Q: The target is a heme-binding protein from Chloroflexota: MSITLSEAQRIMDAAIAKAENLNIKITVSVVDNGGRTIAVNRMDGAIWASTYGSLGKAVGASAFGRPSGVMQARANEPTPSGVAQASGGHMILGQGAVPIIRDGNIEGACGVGGGTSEQDEECATAGVATI

The starting antibody Fv, numbered sequentially along each chain, is: VH: QVKLVQSGAEVKKPGASVKVSCKASGYTFLQYYMAWVRQAPGQGLEWIGEIYPLDGETNYAQKFQGRATMTADTSTSTVYMELSSLRSEDTAVYYCARAWSSSWRYDVWGQGTTVTVSS VL: DIQMTQSPSSLSASVGDRVTITCQASQDIDKRLNWYQQKPGKAPKLLIYYASKLQSGVPSRFSGSGSGTDYTFTISSLQPEDIATYYCQQSYSLPITFGGGTKVEIK

Folding the sequences together gives this model.
Amino acid sequence: MSITLSEAQRIMDAAIAKAENLNIKITVSVVDNGGRTIAVNRMDGAIWASTYGSLGKAVGASAFGRPSGVMQARANEPTPSGVAQASGGHMILGQGAVPIIRDGNIEGACGVGGGTSEQDEECATAGVATI
Amino acid sequence: QVKLVQSGAEVKKPGASVKVSCKASGYTFLQYYMAWVRQAPGQGLEWIGEIYPLDGETNYAQKFQGRATMTADTSTSTVYMELSSLRSEDTAVYYCARAWSSSWRYDVWGQGTTVTVSS
Amino acid sequence: DIQMTQSPSSLSASVGDRVTITCQASQDIDKRLNWYQQKPGKAPKLLIYYASKLQSGVPSRFSGSGSGTDYTFTISSLQPEDIATYYCQQSYSLPITFGGGTKVEIK
């Protein structure tokens, strides 16, 4: 099963609300359980590189079923590194995304770019907490 | 809100095993690592290891490798830590703690479970 | 494994005093360092993360600083409720390790 567009909008609204509270400008991306894009919202003033960063990190979190920051710590291991390369540049093993897990299933992921790595993850976490 | 509730105190003899539980509520159990940390009387904090409940991945400190076993029951949102071949120096308070996302900061702790190992 | 050397092991101070506790890592941990407060009979409580960031709900008299291998925790004006043992913890790599603790008492 995978999250719906309506659920993705709730996640993104809450992530952006958190970004506003932190006084930062972000891009937030939500992907389905296969790492395919559901939605991408970039705040006015967020650097456009954060579009790619948020999406790639969301793909990573969806693929590994854990926060992308955990994968960053293991980026030099053969399997995580090889999977990221095999994705053809679609996966970023960096902090800022969290998976969406419901009823024991990976239903997608939320990724954020534009803040510090810690802030990005805080925003993604705030978003996912709404569903 | 977010809570971790641990099982009650245990008294064991040397050579036995103990299994401590930690029931989580108020958050997405499968999305966060859970660590176990112990504290012997009058001593500091000692990390035992961690588990990722979604897939059961575990990491143990070398000192506990082969003696500690962590498991998760996703249907009850409960993590277990079993310590085997108990010795008197295993007498301690055992805490479970949730790692906030991926940063290994422990923002929520269980109340602790006292394990006493004596003859 | 990363060794965390915390000092002093204990201290006594008066209400209102500035209290400083230090923590030294055996290698550069890039500000991946947390501070905890533990009162007798209670679980530890997170106060500071990422060397200097204040956990939600923690009074502003608590602060942290540092980089590389050397980190400092400060209570700007000690209060009676701050009697506790304080621990640093590196969050850089597994296995997670803690400092030996600093017991803070009121004179």
């Amino acid at each position: 099963m995978s999250i719906t567009l309506s659920e993705a909008q709730r996640i993104m609204d809450a992530a952006i609300a958190k970004a506003e509270n932190l006084n930062i400008k972000i891009t937030v991306s939500v992907v389905d359980n296969g790492g395919r894009t559901i939605a991408v919202n970039r705040m006015d003033g967020a650097i456009w590189a954060s579009t790619y960063g948020s999406l790639g990190k969301a793909v990573g979190a969806s693929a590994f079923g854990r926060p992308s920051g955990v994968m960053q710590a293991r980026a030099n291991e053969p399997t995580p590194s090889g999977v990221a390369q095999a994705s053809g540049g679609h996966m970023i093993l960096g902090q800022g995304a969290v998976p969406i897990i419901r009823d024991g299933n990976i239903e997608g992921a939320c990724g954020v770019g534009g803040g510090t790595s810690e802030q990005d993850e805080e925003c993604a976490t705030a978003g996912v907490a709404t569903i | 809100q977010v809570k971790l509730v641990q099982s009650g105190a245990e008294v064991k003899k040397p050579g036995a095993s103990v299994k401590v539980s930690c029931k989580a509520s108020g958050y997405t159990f499968l999305q966060y690592y859970m660590a176990w940390v112990r504290q012997a009387p009058g001593q500091g904090l000692e990390w035992i290891g961690e588990i990722y409940p979604l897939d059961g991945e575990t990491n143990y400190a070398q000192k506990f490798q082969g003696r500690a076993t962590m498991t998760a029951d996703t249907s009850t949102s409960t993590v277990y830590m079993e310590l085997s071949s108990l010795r008197s120096e295993d007498t301690a308070v055992y805490y479970c703690a949730r790692a906030w996302s991926s940063s290994w900061r422990y923002d929520v702790w269980g109340q602790g479970t006292t394990v006493t190992v004596s003859s | 494994d990363i060794q965390m050397t915390q000092s002093p092991s204990s201290l006594s101070a008066s209400v209102g005093d500035r209290v400083t506790i230090t923590c030294q890592a055996s290698q550069d941990i890039d500000k991946r360092l947390n501070w905890y407060q533990q009162k007798p009979g209670k679980a530890p409580k997170l106060l500071i993360y990422y060397a200097s960031k204040l956990q939600s709900g923690v009074p502003s008299r608590f602060s942290g600083s540092g980089s590389g291998t050397d980190y400092t925790f400060t209570i700007s004006s000690l209060q009676p409720e701050d009697i506790a043992t304080y621990y640093c913890q590196q969050s850089y790599s597994l296995p997670i390790t803690f400092g030996g603790g600093t017991k803070v008492e009121i004179k």

A: All structures and binding outcomes here are computed predictions, with no experimental measurement behind them.

Q: What does VH Tyr52→Ala do?

A: This CDR-H2 tyrosine lies against target Gly65, Arg66 and Pro67 and hydrogen-bonds to the Gly65 backbone. With alanine, the variant is far less likely to bind, by the model, and has no reliable pose. A methyl group probably cannot replace the ring's broad contact or its hydroxyl.

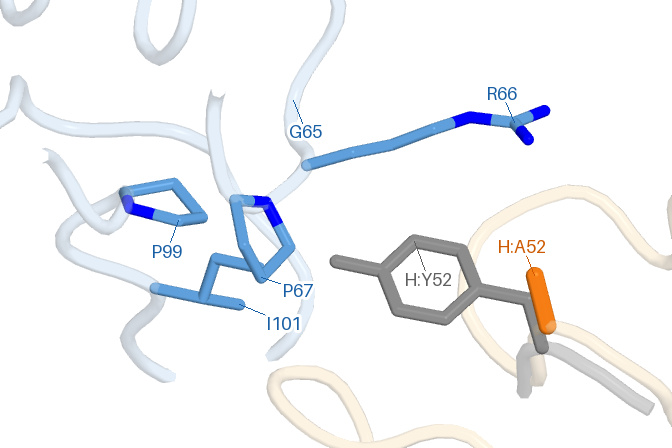
VH Tyr52→Ala, old side chain in gray and new in orange, with target residues including Gly65, Arg66 and Pro67 in blue. Only one of the repeated predictions is pictured each time, with dashes for its possible hydrogen bonds; the discussion ignores those that don't recur across predictions.

Q: What about VH Leu30→Tyr, Gln31→Tyr and Trp104→Val together?

A: VH Leu30 touches target Ile101 and Gly104. VH Gln31 also meets Ile101 and hydrogen-bonds to the target's Pro99 backbone, while VH Trp104 grazes target Ala73. The model rates binding less likely than for the starting design and cannot place the variant with confidence. Two new rings may crowd CDR-H1, but the swaps' effects cannot be separated.

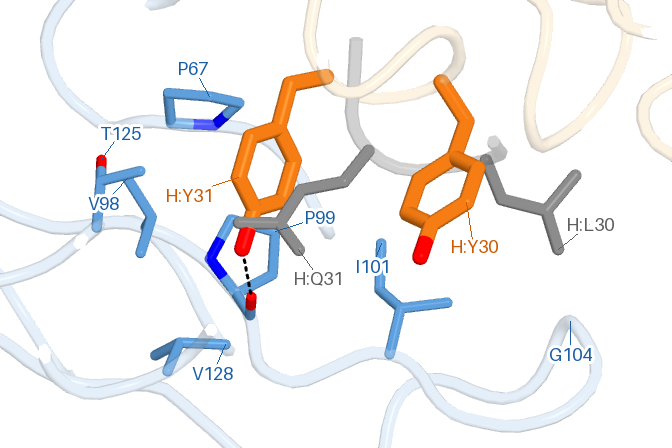
VH Leu30→Tyr and Gln31→Tyr near target Pro99, Ile101 and Gly104.

Q: And VH Tyr33→Lys and Ser101→Gly with VL Tyr49→Arg?

A: All three original residues hydrogen-bond to the target: VH Tyr33 to Arg66 and Arg74, VH Ser101 to Glu121, and framework VL Tyr49 to Glu122. Tyr33 also rests on target Val70. Binding is predicted to be less likely. No dependable pose emerges, though lysine beside two arginines and the removal of three hydroxyls are plausible costs.

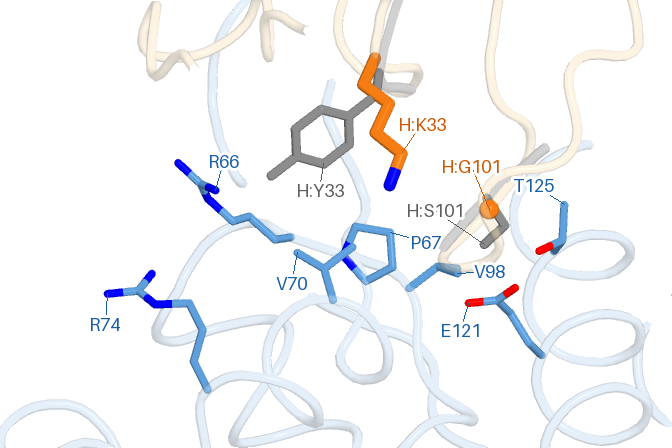
VH Tyr33→Lys and Ser101→Gly with target Arg66, Val70, Arg74 and Glu121.

Q: How does VH Leu54→Gln fare?

A: This CDR-H2 leucine contacts target Gly65, Ile101 and Ile106. By the model, the variant is about as likely to bind as the running best, so leucine stays. Glutamine still meets both isoleucines and hydrogen-bonds to the target's Gly104 backbone, perhaps offsetting its less hydrophobic surface.

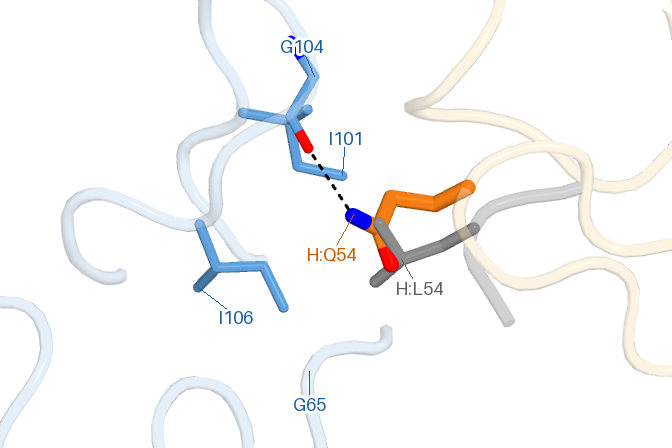
VH Leu54→Gln among target Gly65, Ile101, Gly104 and Ile106.

Q: What happens with VH Tyr52→His, Leu54→Thr and Ser102→Arg?

A: VH Tyr52 and Leu54 cover the target around Gly65, and Ser102 in CDR-H3 hydrogen-bonds to target Glu121. The predicted chance of binding falls sharply, and the pose is uncertain. Shrinking both CDR-H2 side chains may remove useful packing, although the arginine could also contribute.

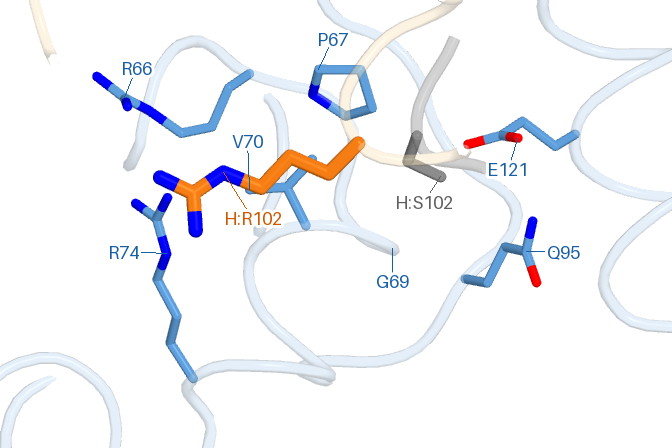
VH Ser102→Arg, laid onto the earlier design's pose, near target Gly69, Val70, Gln95 and Glu121.

Q: And VH Tyr52→Arg, Glu57→Asp and Trp104→Met?

A: VH Tyr52 lies along the target's Gly65 loop, VH Glu57 forms salt bridges with target Arg66 and Arg74, and VH Trp104 brushes target Ala73. This variant is much less likely to bind, by the model, with no trustworthy placement. The new arginine might repel target Arg66, and the shorter aspartate might not reach its partners.

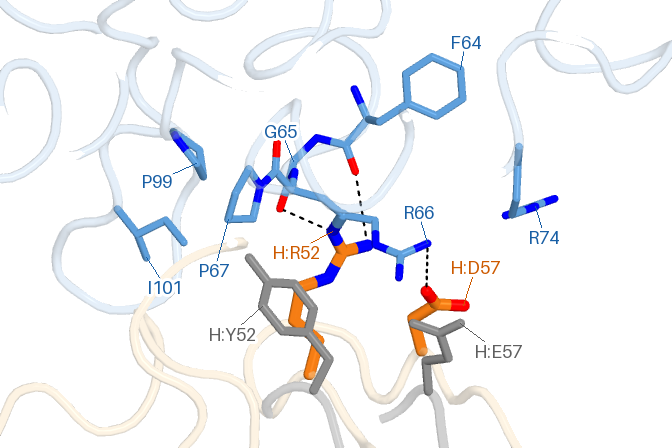
VH Tyr52→Arg and Glu57→Asp beside target Gly65, Arg66, Pro67 and Arg74.

Q: What of VH Leu30→Arg alone?

A: The leucine sits against target Ile101 and Gly104. Arginine makes binding less likely in the prediction and leaves the pose unresolved. Since tyrosine here also appears in a poorer variant, this spot may prefer a moderately sized nonpolar side chain.

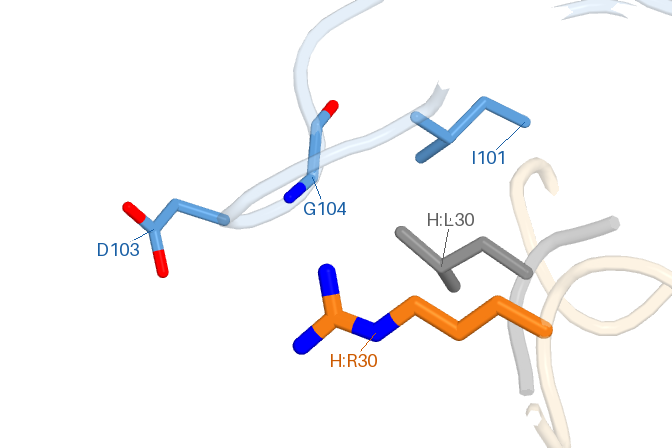
VH Leu30→Arg near target Ile101, Asp103 and Gly104.

Q: What does VH Ser102→Tyr do?

A: The serine hydrogen-bonds to target Glu121. With tyrosine the design is more likely to bind, by the model, and becomes the running best. The ring lies against target Gly69, Gln72, Ala73 and Gln95, and covering that surface probably outweighs the lost bond. Elsewhere, VH Trp104 settles onto target Ala73, while target Glu118 gains a hydrogen bond from VH Trp100 and a salt bridge from VH Arg105.

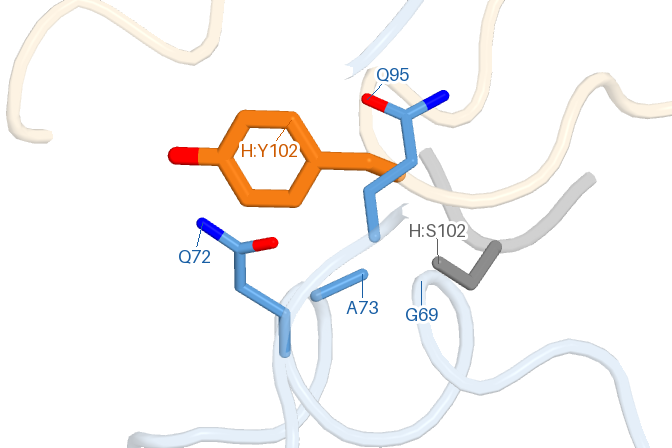
VH Ser102→Tyr, with the old binder laid onto the new pose, beside target Gly69, Gln72, Ala73 and Gln95.

Q: With that tyrosine carried forward, what about VH Gln31→Met, Ser103→Pro and Arg105→Lys?

A: VH Gln31 now rests on target Pro99. VH Ser103 skims target Glu118, with which VH Arg105 pairs. The model finds this variant far more likely to bind, and all three swaps join the running best.

VH Met31 spans target Pro67, Val98 and Pro99, VH Pro103 hardly meets the target, and VH Lys105 makes no lasting contact. VH Ser101 gains contact with target Pro67, and the VH Tyr102 backbone hydrogen-bonds to target Gln95. VL Arg32 trades packing against target Ala73 for a hydrogen bond to the Gln72 backbone, and VH Trp100 loses its bond to target Glu118. Flexible methionine plausibly suits its nonpolar patch, and proline may stiffen CDR-H3, but no swap can be credited alone.

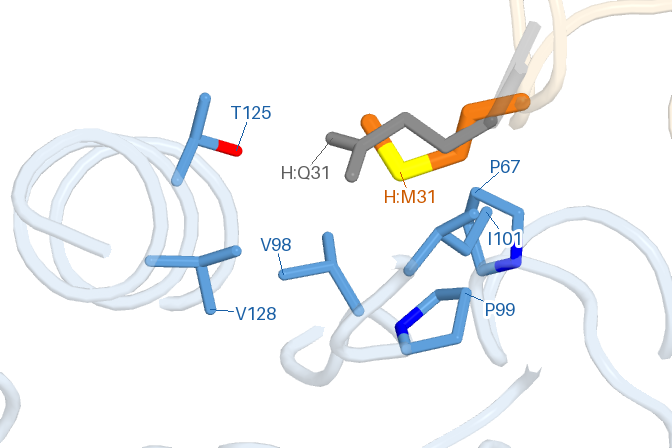
VH Gln31→Met with target Pro67, Val98 and Pro99.

Q: How do VH Glu50→Asp, Asp55→Glu and Trp104→Phe fare?

A: VH Glu50 forms a salt bridge with target Arg74, as VH Asp55 does with target Arg66. VH Trp104 covers target Val70, Ala73 and Arg74. Binding becomes far less likely, by the model, and no convincing pose is found. Charge and aromatic character are preserved, so reach or shape presumably matters at one or more of these positions.

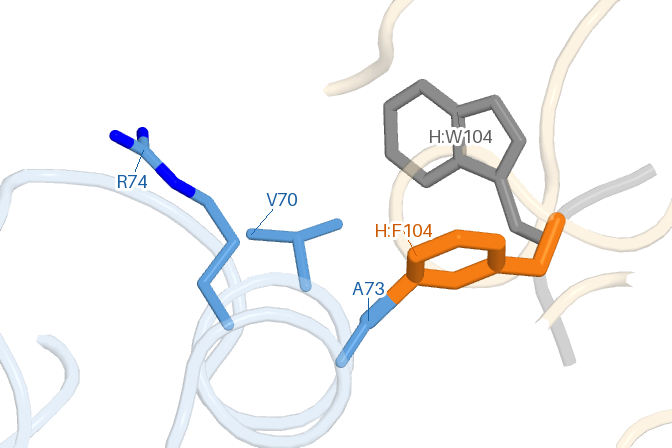
VH Trp104→Phe beside target Val70, Ala73 and Arg74.

Q: And VH Met31→Ile and Tyr102→Gly with VL Tyr92→Leu?

A: VH Met31 covers the target's Pro99 patch, and VH Tyr102 its Gly69 helix and Gln95. VL Tyr92, in CDR-L3, touches target Asn76 and makes a backbone hydrogen bond with it. The modelled likelihood of binding drops steeply.

VH Ile31 meets target Pro99 and Ile101 but misses Pro67 and Val98. VH Gly102 makes only glancing contact, and VL Leu92 none that persists. Other contacts shift both ways: target Arg74 gains bonds from VH Tyr33 and Glu57, while VH Leu30, Ser101 and Trp104 lose some packing. Reduced surface coverage is the likely cost.

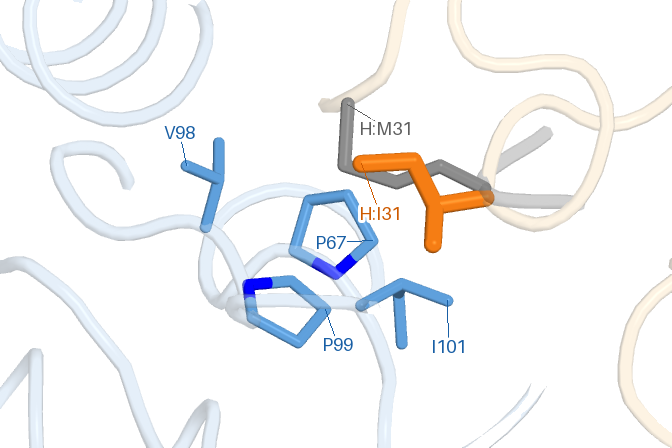
VH Met31→Ile near target Pro67, Val98, Pro99 and Ile101.

Q: What about VH Tyr52→His and Tyr102→Trp with VL Tyr92→Thr?

A: In that order, these tyrosines contact the target at Gly65 and Arg66, at the Gly69 helix and Gln95, and at Asn76. The variant is less likely to bind than the running best, by the model. VH Trp102 keeps the tyrosine's contacts, but VH His52 retains only target Arg66, and VL Thr92 has no stable partner. Those losses may explain the decline, despite gains such as a salt bridge from VL Lys53 to target Glu118.

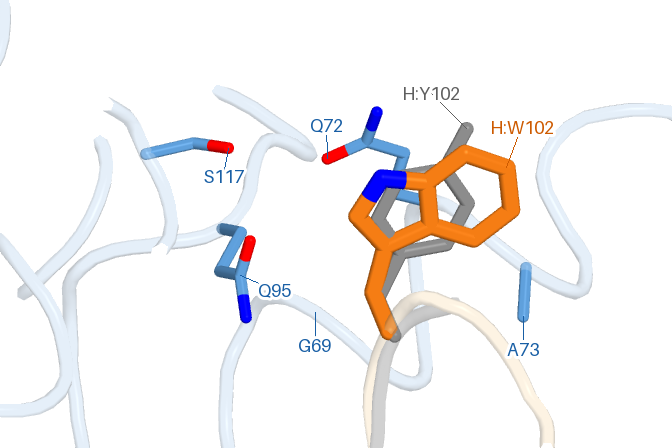
VH Tyr102→Trp with target Gly69, Gln72, Ala73 and Gln95.

Q: What happens with VH Asp55→Glu and Tyr102→Thr plus VL Arg32→Phe?

A: VH Asp55 pairs with target Arg66, and VH Tyr102 lies on the target's Gly69 helix. VL Arg32, in CDR-L1, hydrogen-bonds to the backbone of target Gln72 and Ala73. The prediction makes binding much less likely, without a settled pose. Threonine covers less surface and phenylalanine's side chain cannot donate hydrogen bonds, but any of the three swaps could be responsible.

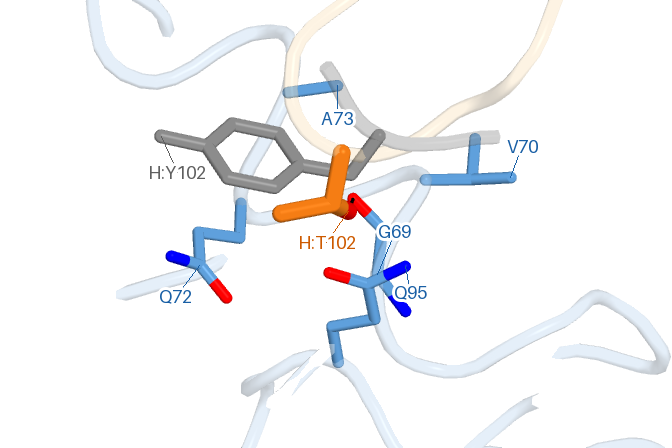
VH Tyr102→Thr near target Gly69, Gln72, Ala73 and Gln95.

Q: And VH Tyr33→Arg?

A: This CDR-H1 tyrosine hydrogen-bonds to target Arg66 and rests on Val70. By the model, arginine leaves the design far less likely to bind, and its placement is unclear. As with the earlier lysine, positive charge near target Arg66 and Arg74 is a probable cost, as is losing the ring.

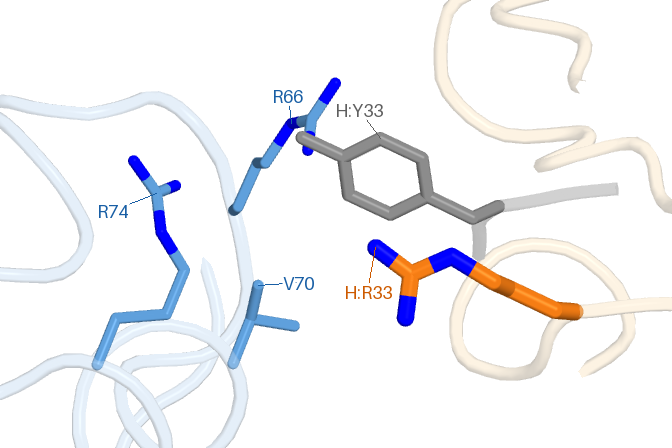
VH Tyr33→Arg beside target Arg66, Val70 and Arg74.

Q: Which design is best overall?

A: It carries VH Gln31→Met, Ser102→Tyr, Ser103→Pro and Arg105→Lys, and is predicted to be far more likely to bind than the start: VH: QVKLVQSGAEVKKPGASVKVSCKASGYTFLMYYMAWVRQAPGQGLEWIGEIYPLDGETNYAQKFQGRATMTADTSTSTVYMELSSLRSEDTAVYYCARAWSYPWKYDVWGQGTTVTVSS VL: DIQMTQSPSSLSASVGDRVTITCQASQDIDKRLNWYQQKPGKAPKLLIYYASKLQSGVPSRFSGSGSGTDYTFTISSLQPEDIATYYCQQSYSLPITFGGGTKVEIK

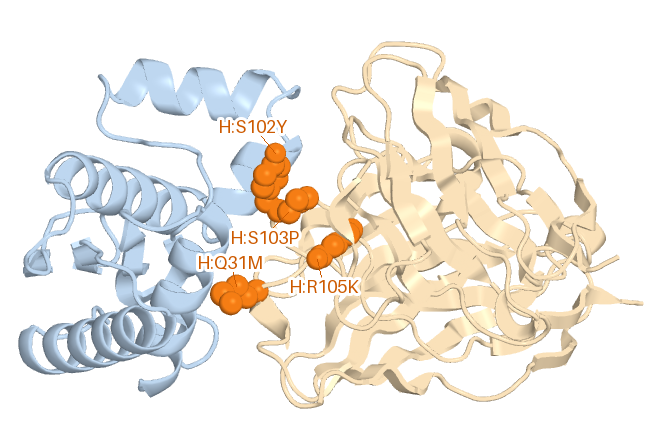
The whole final complex, target pale blue and binder pale orange, with side chains that differ from the start as orange spheres.

Q: What does this target want from a binder?

A: The predictions favor an aromatic ring at VH position 102, against the target's Gly69 helix and Gln95; tyrosine there is the only gain traced to a single swap. They also favor VH Met31 on target Pro67, Val98 and Pro99, in company with VH Pro103 and Lys105.

Single swaps support keeping VH Tyr33 and Tyr52 for packing and hydrogen bonds around target Arg66, and VH Leu30 against target Ile101. VH position 54 accepts leucine or glutamine. Combined swaps suggest, less firmly, keeping VH Glu50, Asp55 and Glu57 opposite the target's arginines, VH Trp104 and VL Arg32 on its helix, and VL Tyr92 at its Asn76.

The predictions disfavor positive side chains at VH positions 30 and 33, small replacements for the interface tyrosines, and changing the lengths of the acidic side chains along with their neighbors.